This site on RuvB, a subunit of the bacterial Holliday junction branch migration complex, poses a mixed chemical problem. Greasy helical side chains lie beside glutamates and loops, so a binder has to cover nonpolar surface without stranding polar groups away from water. All structures and outcomes here are computed, and none has been tested by experiment.

Target: MDERIVSSENVSHEEISFETSLRPQFLAEYIGQDKVKHNLSIFIEAARRREEALDHVLLYGPPGLGKTTLAMVIANELGTNIRTTSGPAIERPGDLATILTSLEPGDVLFIDEIHRLSKSIEEVLYPAMEDYCLDIVIGNGPSARSVRLDLPPFTLIGATTRAGQLSAPLRDRFGVIDHLEFYTEEQLMDIIYELLRF

Starting binder: SLKIKEIKIKQILEHAALVGPKVLIRPSKLILKLVLKRLRHHPTHDMKKFVKNVKRLVRMALKNVNMKDDKDYKEVMKLLKMN

Structure prediction before any mutation:
């Protein structure tokens, strides 16, 4: 079943509204990044055979390499929904908790510029990535209490231009780390042919 | 939509420029040939505006590129002048 993910118009400068006919839907249709695609196909196939969520994926490389598009392709290969956001868009732990609690089993959460998450946000992510749970403090002072929320299994896909700017604890929680390379001239020509097929 | 195609063309040209000025030329030629071909078959107002914007993006990407002896560069410059 093809599920559409519609981004708000406010996300438009990096990735605008979803247009299925203009974008690759599956890895075989994604042009370039042969090493990345091979590695991902191995992990995706393993997750599908076990009926488990794909391990968390870190994509790093120069801007303009289609990291968001690759995340959408991964979700399509898994047959799951994708929710997209960015490090700067997550200002408070509650913002992230809202996103995580909205996910369905096997869904993909994509965070662009993941190196820009604050430490407090990263600390919410650690149990979510490791154990699929959140600890939320409700109230203040002596009556404060902690509430544990169970999350469905999900896959975090993080994107960054600089892997070295990512904190070691966060980086270590990714099971799949892939470096996106510059496209060759011939790969760019293939991308152009596909894009401009009127 | 044409606006999405315009944004992706910009990203492609920016990527090619990061790789190197020689990598810009043949992609620019292909972009121009394909959009001008579409304009000839569908000369709508939106398509004319799209082609105008695409030409602007190509000119900006090639602003500091000097390959006057290159056959493809010469053709790109010719295509930029076509209506």
């Amino acid at each position: 079943m093809d599920e559409r993910i519609v981004s708000s118009e406010n996300v438009s400068h990096e990735e605008i509204s979803f247009e299925t006919s203009l974008r690759p839907q599956f890895l075989a249709e994604y042009i370039g990044q042969d090493k990345v695609k091979h590695n991902l196909s191995i992990f995706i196939e393993a997750a599908r055979r076990r009926e488990e969520a794909l391990d968390h994926v870190l994509l790093y490389g120069p801007p303009g390499l289609g990291k968001t598009t690759l995340a959408m392709v991964i979700a399509n290969e898994l047959g799951t929904n994708i929710r997209t956001t960015s490090g700067p868009a997550i200002e408070r732990p509650g913002d992230l908790a809202t996103i995580l609690t909205s996910l369905e089993p096997g869904d993909v959460l994509f965070i662009d510029e993941i190196h820009r998450l604050s430490k407090s946000i990263e600390e919410v992510l650690y149990p979510a990535m490791e154990d699929y749970c959140l600890d939320i403090v409700i109230g203040n002072g002596p009556s404060a209490r902690s509430v544990r929320l169970d999350l469905p299994p999900f896959t975090l896909i993080g994107a960054t231009t600089r892997a070295g700017q990512l904190s070691a604890p966060l980086r270590d929680r990714f099971g799949v780390i892939d470096h996106l390379e510059f496209y060759t001239e011939e790969q760019l020509m293939d991308i152009i042919y596909e894009l401009l097929r009127f | 939509s044409l606006k999405i195609k315009e944004i992706k063309i910009k990203q492609i040209l920016e990527h090619a420029a990061l790789v190197g000025p020689k990598v810009l030329i043949r992609p620019s030629k292909l972009i121009l040939k394909l959009v001008l071909k579409r304009l000839r078959h569908h000369p709508t107002h939106d398509m004319k505006k799209f082609v105008k914007n695409v030409k602007r993006l190509v000119r900006m990407a090639l602003k500091n590129v000097n390959m006057k002896d290159d056959k493809d560069y010469k053709e790109v410059m010719k295509l930029l002048k076509m209506n």

Helices 1 and 2 of this minibinder form most of the starting interface. Each mutant is compared with the baseline, the best design so far, and changes always refer to binder residues.

## Mutant 1: L18->H

L18, in helix 1, rests against target F182. Our model estimates that L18->H leaves binding about the same. Histidine keeps that contact and reaches target P63, while small gains and losses occur elsewhere. A ring seems to cover this loop about as well as leucine does.

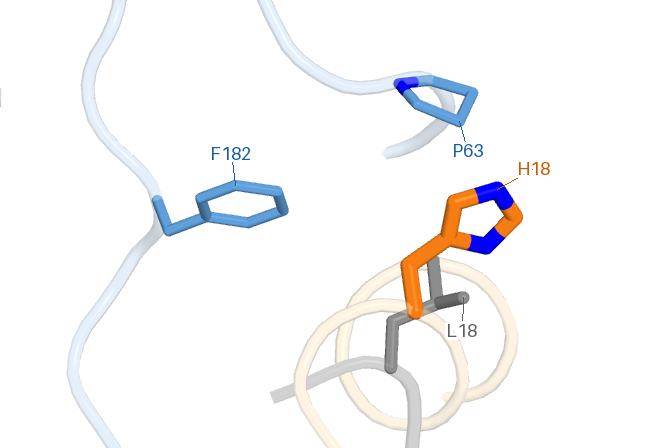
L18->H beside target P63 and F182, with the old side chain gray, the new one orange and target residues blue. In every panel, a dashed line is a polar contact in that particular model; the text goes by what most predictions agree on, which may be fewer bonds.

## Mutant 2: K22->N

K22, in helix 2, only grazes target E185. With K22->N, the binder is predicted to hold about as tightly as the baseline. The pose shifts and binder R26 leaves target M189, while asparagine remains just as peripheral. The lysine's charge probably contributes little.

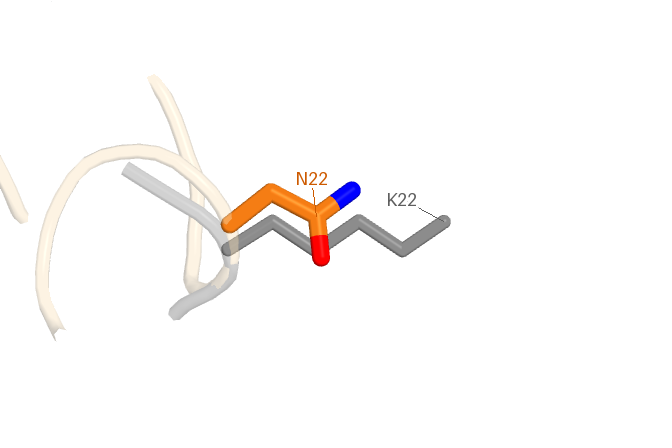
K22->N, with no target residue near enough to draw.

## Mutant 3: K8->E

K8, in helix 1, lies against target L195. The computed verdict on K8->E is neutral for binding. Glutamate keeps the contact, and binder H15 gains a hydrogen bond to the backbone of target P63. The leucine presumably meets the side chain's carbon stem, which survives the charge reversal.

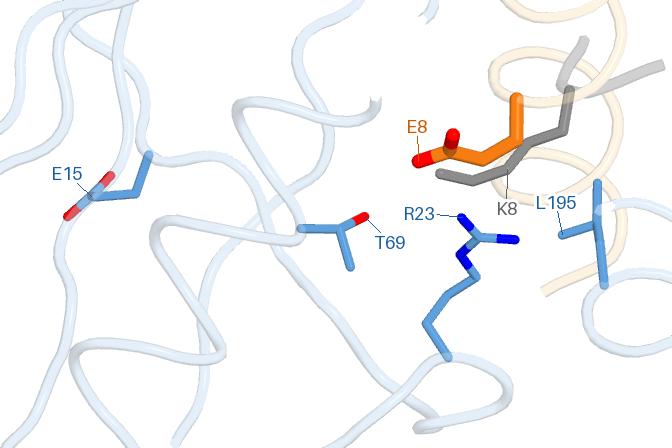
K8->E with target E15, R23, T69 and L195.

## Mutant 4: S1->A

The terminal S1 makes a backbone hydrogen bond with target E19. Our model estimates little change in binding from S1->A. The pose shifts, and alanine touches target F18 instead, suggesting that the original bond is no essential anchor.

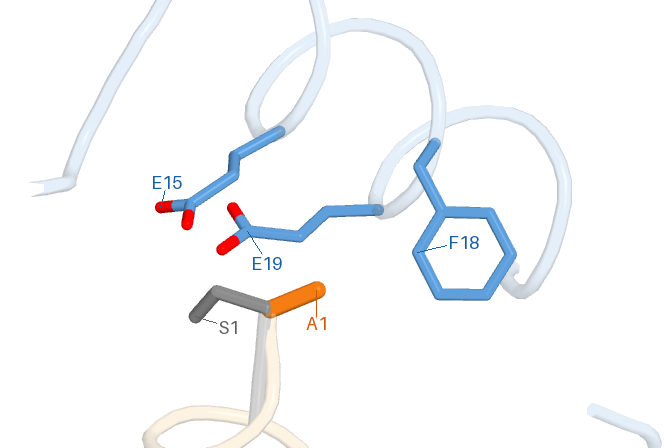
S1->A near target E15, F18 and E19, with the old binder laid onto the new pose.

## Mutant 5: H15->V

H15, in helix 1, nestles among target L65, F182, Y183 and L188 and hydrogen-bonds to the Y183 backbone. With H15->V, predicted binding is far looser, and the model cannot place the binder reliably. Valine is shorter and has no polar side-chain atoms, so it probably neither fills the space nor satisfies the backbone.

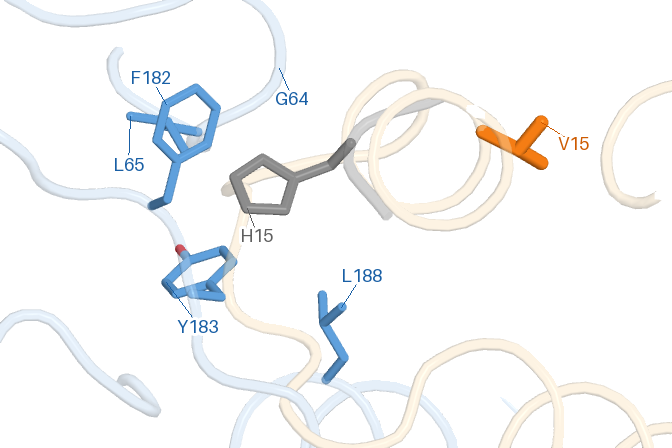
H15->V laid onto the earlier pose, with target G64, L65, F182, Y183 and L188.

## Mutant 6: M60->F

M60, in helix 3, has no consistent contact with the target. The computed verdict on M60->F is stabilizing for binding, and this mutant becomes the baseline. Phenylalanine makes no lasting contact either, but binder K3 now meets target S21, and binder I7 meets target P24 and E29. The effect looks indirect, perhaps through internal packing that repositions helix 1.

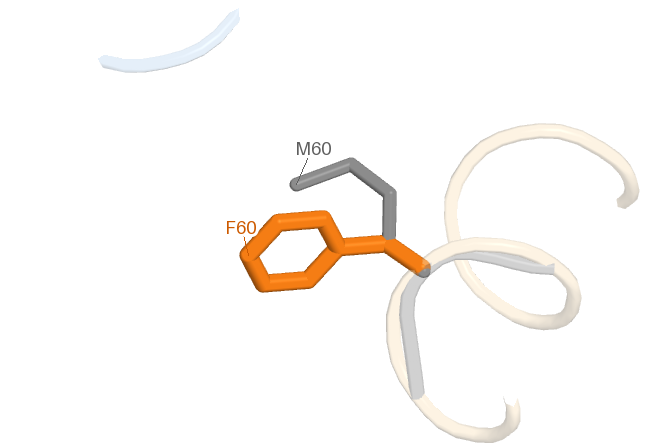
M60->F, with the old binder laid onto the new pose and no target residue near enough to draw.

## Mutant 7: I12->E

I12, in helix 1, sits against target I31, I191 and I192. Our model estimates that I12->E greatly diminishes binding, and it finds no trustworthy arrangement of the complex. The likely cost is stripping water from a carboxylate among isoleucines that offer nothing to compensate its charge.

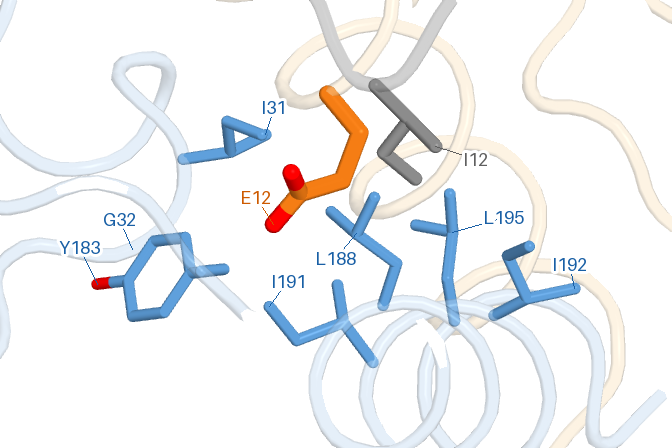
I12->E laid onto the earlier pose, with target I31, G32, Y183, L188, I191, I192 and L195.

## Mutant 8: N53->F

N53, in helix 3, touches target F18 in the current baseline. With N53->F, the binder is predicted to hold far more loosely, and its placement becomes uncertain. Pairing aromatic rings can be favorable, but it takes room. The larger side chain may crowd the target or disturb the binder's own helices.

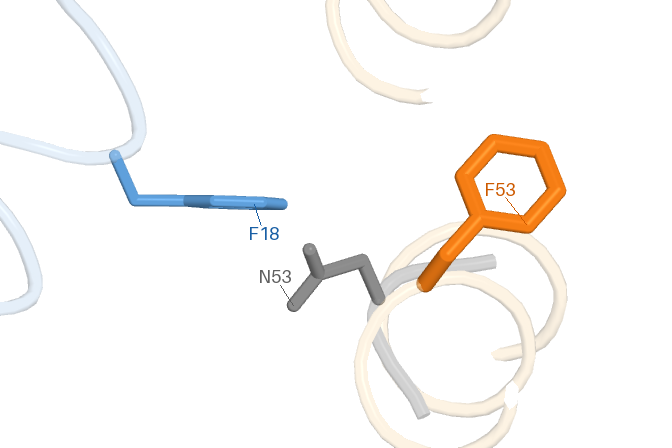
N53->F laid onto the earlier pose, beside target F18.

## Mutant 9: E6->A

E6, in helix 1, lightly brushes target F18 and L22. The computed verdict on E6->A is stabilizing for binding, so it joins M60->F in the baseline. Alanine only skims L22, and no new contact explains the gain. Removing an acid near nonpolar residues may help, as may alanine's preference for helices.

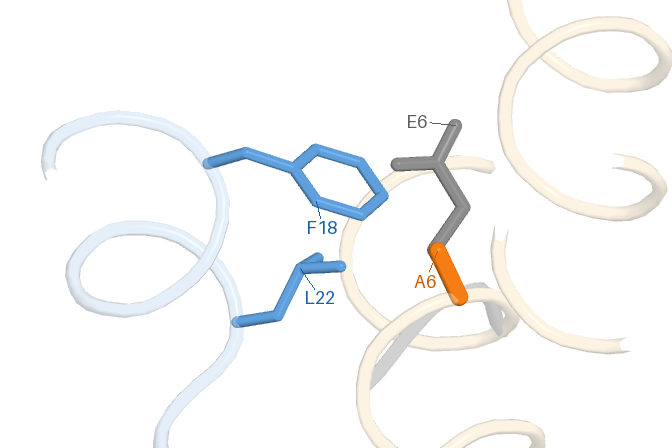
E6->A with target F18 and L22.

## Mutant 10: K8->M

K8 now lies against target E29, I31 and L195 and hydrogen-bonds to the backbone of target A28. Our model estimates that K8->M leaves binding essentially unchanged. Methionine keeps I31 and L195 but gives up A28 and E29, and binder K3 leaves target S21. Together with the earlier glutamate, this suggests that a carbon stem matters more here than its end group.

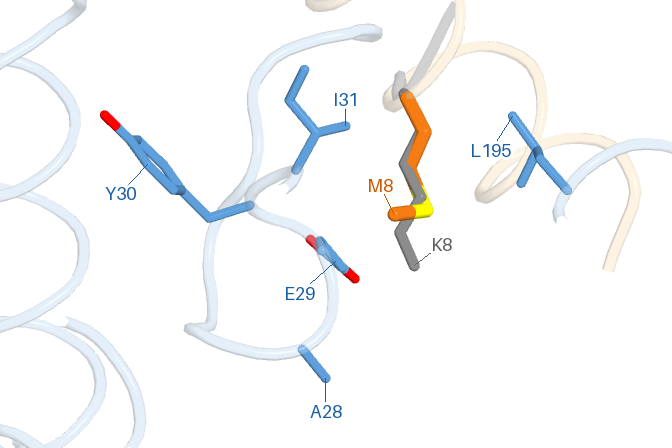
K8->M with target A28, E29, Y30, I31 and L195.

## Mutant 11: L80->K

L80, in helix 4, makes no persistent contact with the target. With L80->K, predicted binding is much weaker, and no dependable docking emerges. Interface contacts cannot explain this. The leucine may belong to the binder's core, where a charge could unsettle the fold.

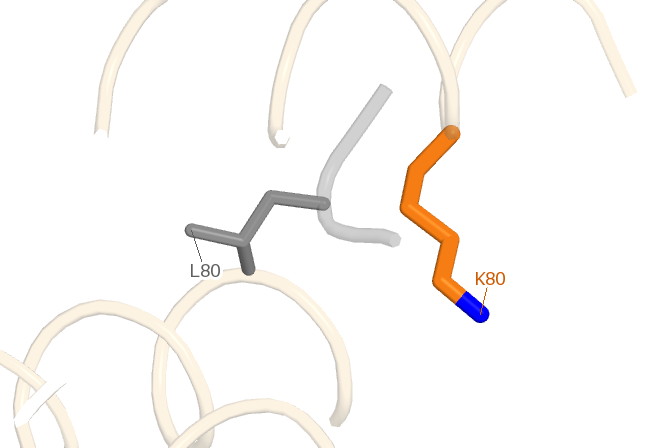
L80->K laid onto the earlier pose, with no target residue near enough to draw.

## Mutant 12: Q11->E

Q11, in helix 1, touches target P24, Y30 and I31 and hydrogen-bonds to the backbone of target E29 and I31. The computed verdict on Q11->E is strongly destabilizing for binding. Glutamate retains P24 and I31 but loses Y30 and the hydrogen bonds, and binder K10 loses a salt bridge to target E19. An amide both donates and accepts hydrogen bonds, whereas a similarly shaped carboxylate only accepts, which probably spoils the match to this loop.

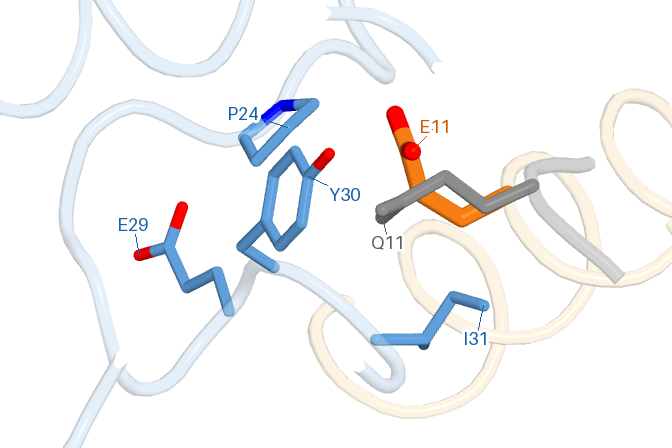
Q11->E with target P24, E29, Y30 and I31.

## Mutant 13: H15->K

In this baseline, H15 contacts target I31 and Y183. Our model estimates that H15->K sharply diminishes binding. Lysine keeps only Y183, the pose shifts, and binder K3, I7 and K8 each lose a contact, although binder P27 gains target L188. Since both valine and lysine fare badly, the site seems to favor histidine's flat, polar ring.

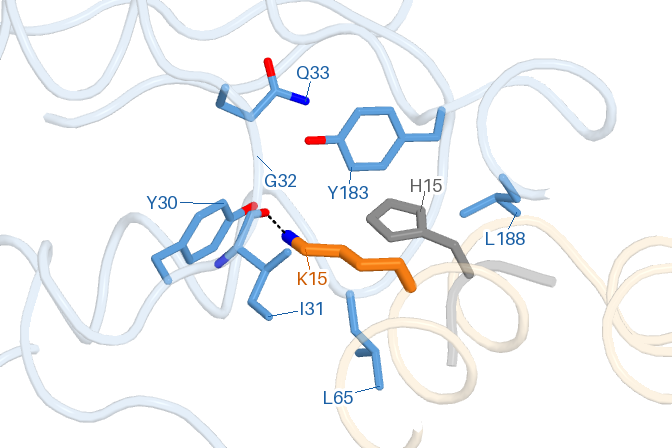
H15->K with target Y30, I31, G32, Q33, L65, Y183 and L188.

## Mutant 14: I31->F

The binder's own I31, in helix 2, leans on target I192 and L196. With I31->F, the binder is predicted to hold more loosely. Phenylalanine touches the same residues, but binder I9 loses target L196. The ring may be too bulky for this seam, so hydrophobicity alone appears insufficient.

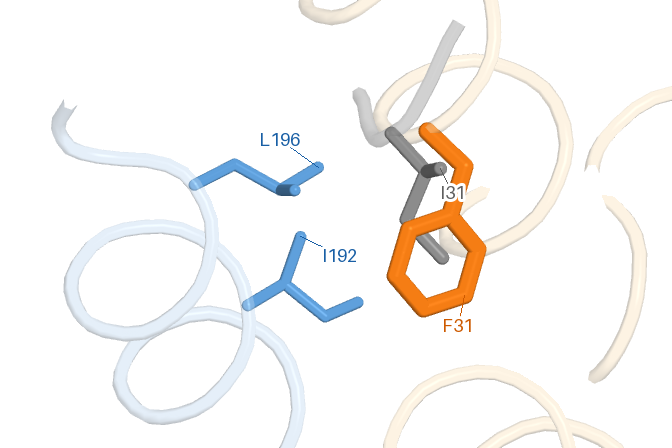
Binder I31->F with target I192 and L196.

## Mutant 15: R26->K

R26, in helix 2, lies along target E185 and M189 and forms a salt bridge with E185. The computed verdict on R26->K is neutral for binding. Lysine touches both residues without the bridge. That pairing may be worth little where water competes for it, or a nearby positive charge may suffice.

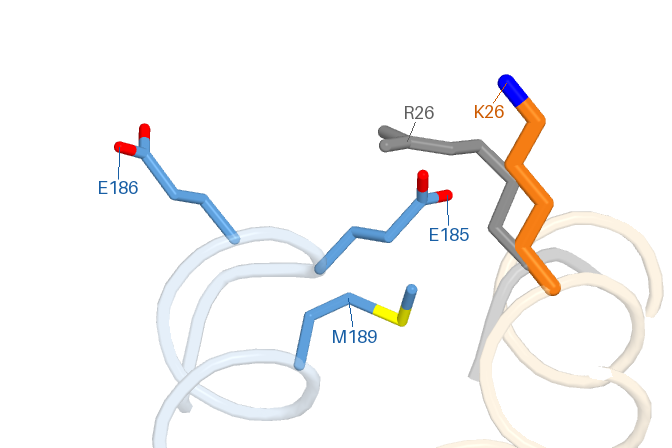
R26->K with target E185, E186 and M189.

## Mutant 16: P27->V

P27, in helix 2, meets target M189 and I192. Our model estimates that P27->V boosts binding, and it enters the baseline. Valine adds target L188 and binder L34 regains target Y193, while binder I9, V19 and R26 each give up a contact. The branched side chain probably fits this nonpolar face better, and it restores a backbone NH that may steady the helix.

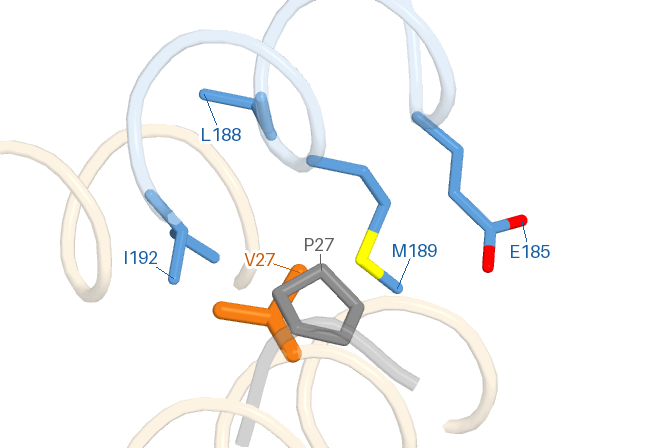
P27->V with target E185, L188, M189 and I192.

## Mutant 17: L34->E

L34, in helix 2, covers target Y193 and L196. With L34->E, predicted binding matches the baseline closely. Glutamate keeps L196 but loses Y193, and binder V27 leaves target M189. Unlike position 12, this spot probably lets a carboxylate point into water.

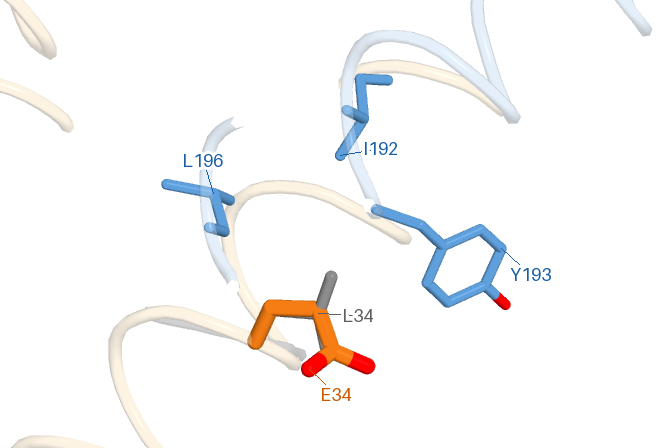
L34->E with target I192, Y193 and L196.

## Mutant 18: K10->A

K10, in helix 1, rests on target L22. The computed verdict on K10->A is destabilizing for binding. Alanine scarcely reaches L22, so losing lysine's long stem is a plausible cause. Its charge may also suit nearby target E19.

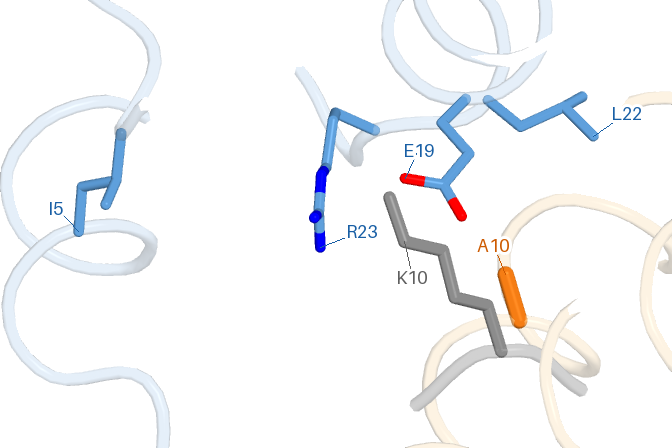
K10->A with target I5, E19, L22 and R23.

## What this target asks of a binder

The best design carries E6->A + P27->V + M60->F. It has a confidently modelled interface and is predicted to bind far better than the starting binder.

Final binder: SLKIKAIKIKQILEHAALVGPKVLIRVSKLILKLVLKRLRHHPTHDMKKFVKNVKRLVRFALKNVNMKDDKDYKEVMKLLKMN

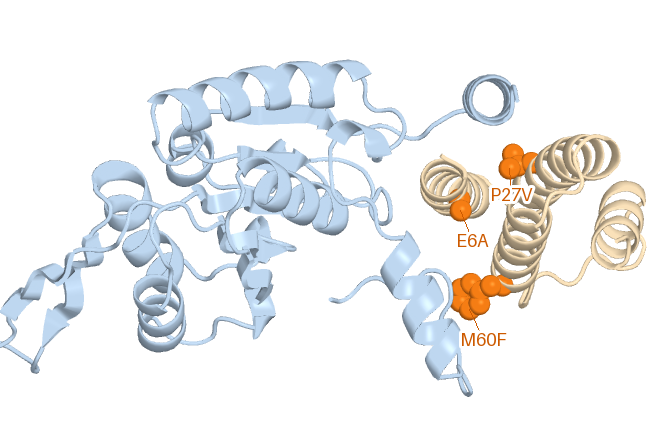
The final complex, with the target pale blue, the binder pale orange and side chains that differ from the start as orange spheres.

The predictions favor an interface anchored by binder positions 11, 12 and 15. Position 11 wants glutamine's amide against the backbone of target E29 and I31. Position 12 wants a nonpolar side chain among target I31, I191 and I192, and position 15 wants histidine beside target Y183. Nearby, lysine at binder position 10 is preferred for reaching target L22.

On helix 2, the predictions favor compact aliphatic residues, with valine at 27 and isoleucine at 31 covering the target face around L188, M189 and I192. They also favor alanine at binder position 6 and phenylalanine at 60, apparently for indirect reasons. Binder positions 1, 8, 18, 22, 26 and 34 tolerate the replacements tried.

The changes to avoid in the binder, by these predictions, are glutamate at 11 or 12, valine or lysine at 15, phenylalanine at 31 or 53, alanine at 10, and lysine at 80, even though that position has no lasting contact with the target.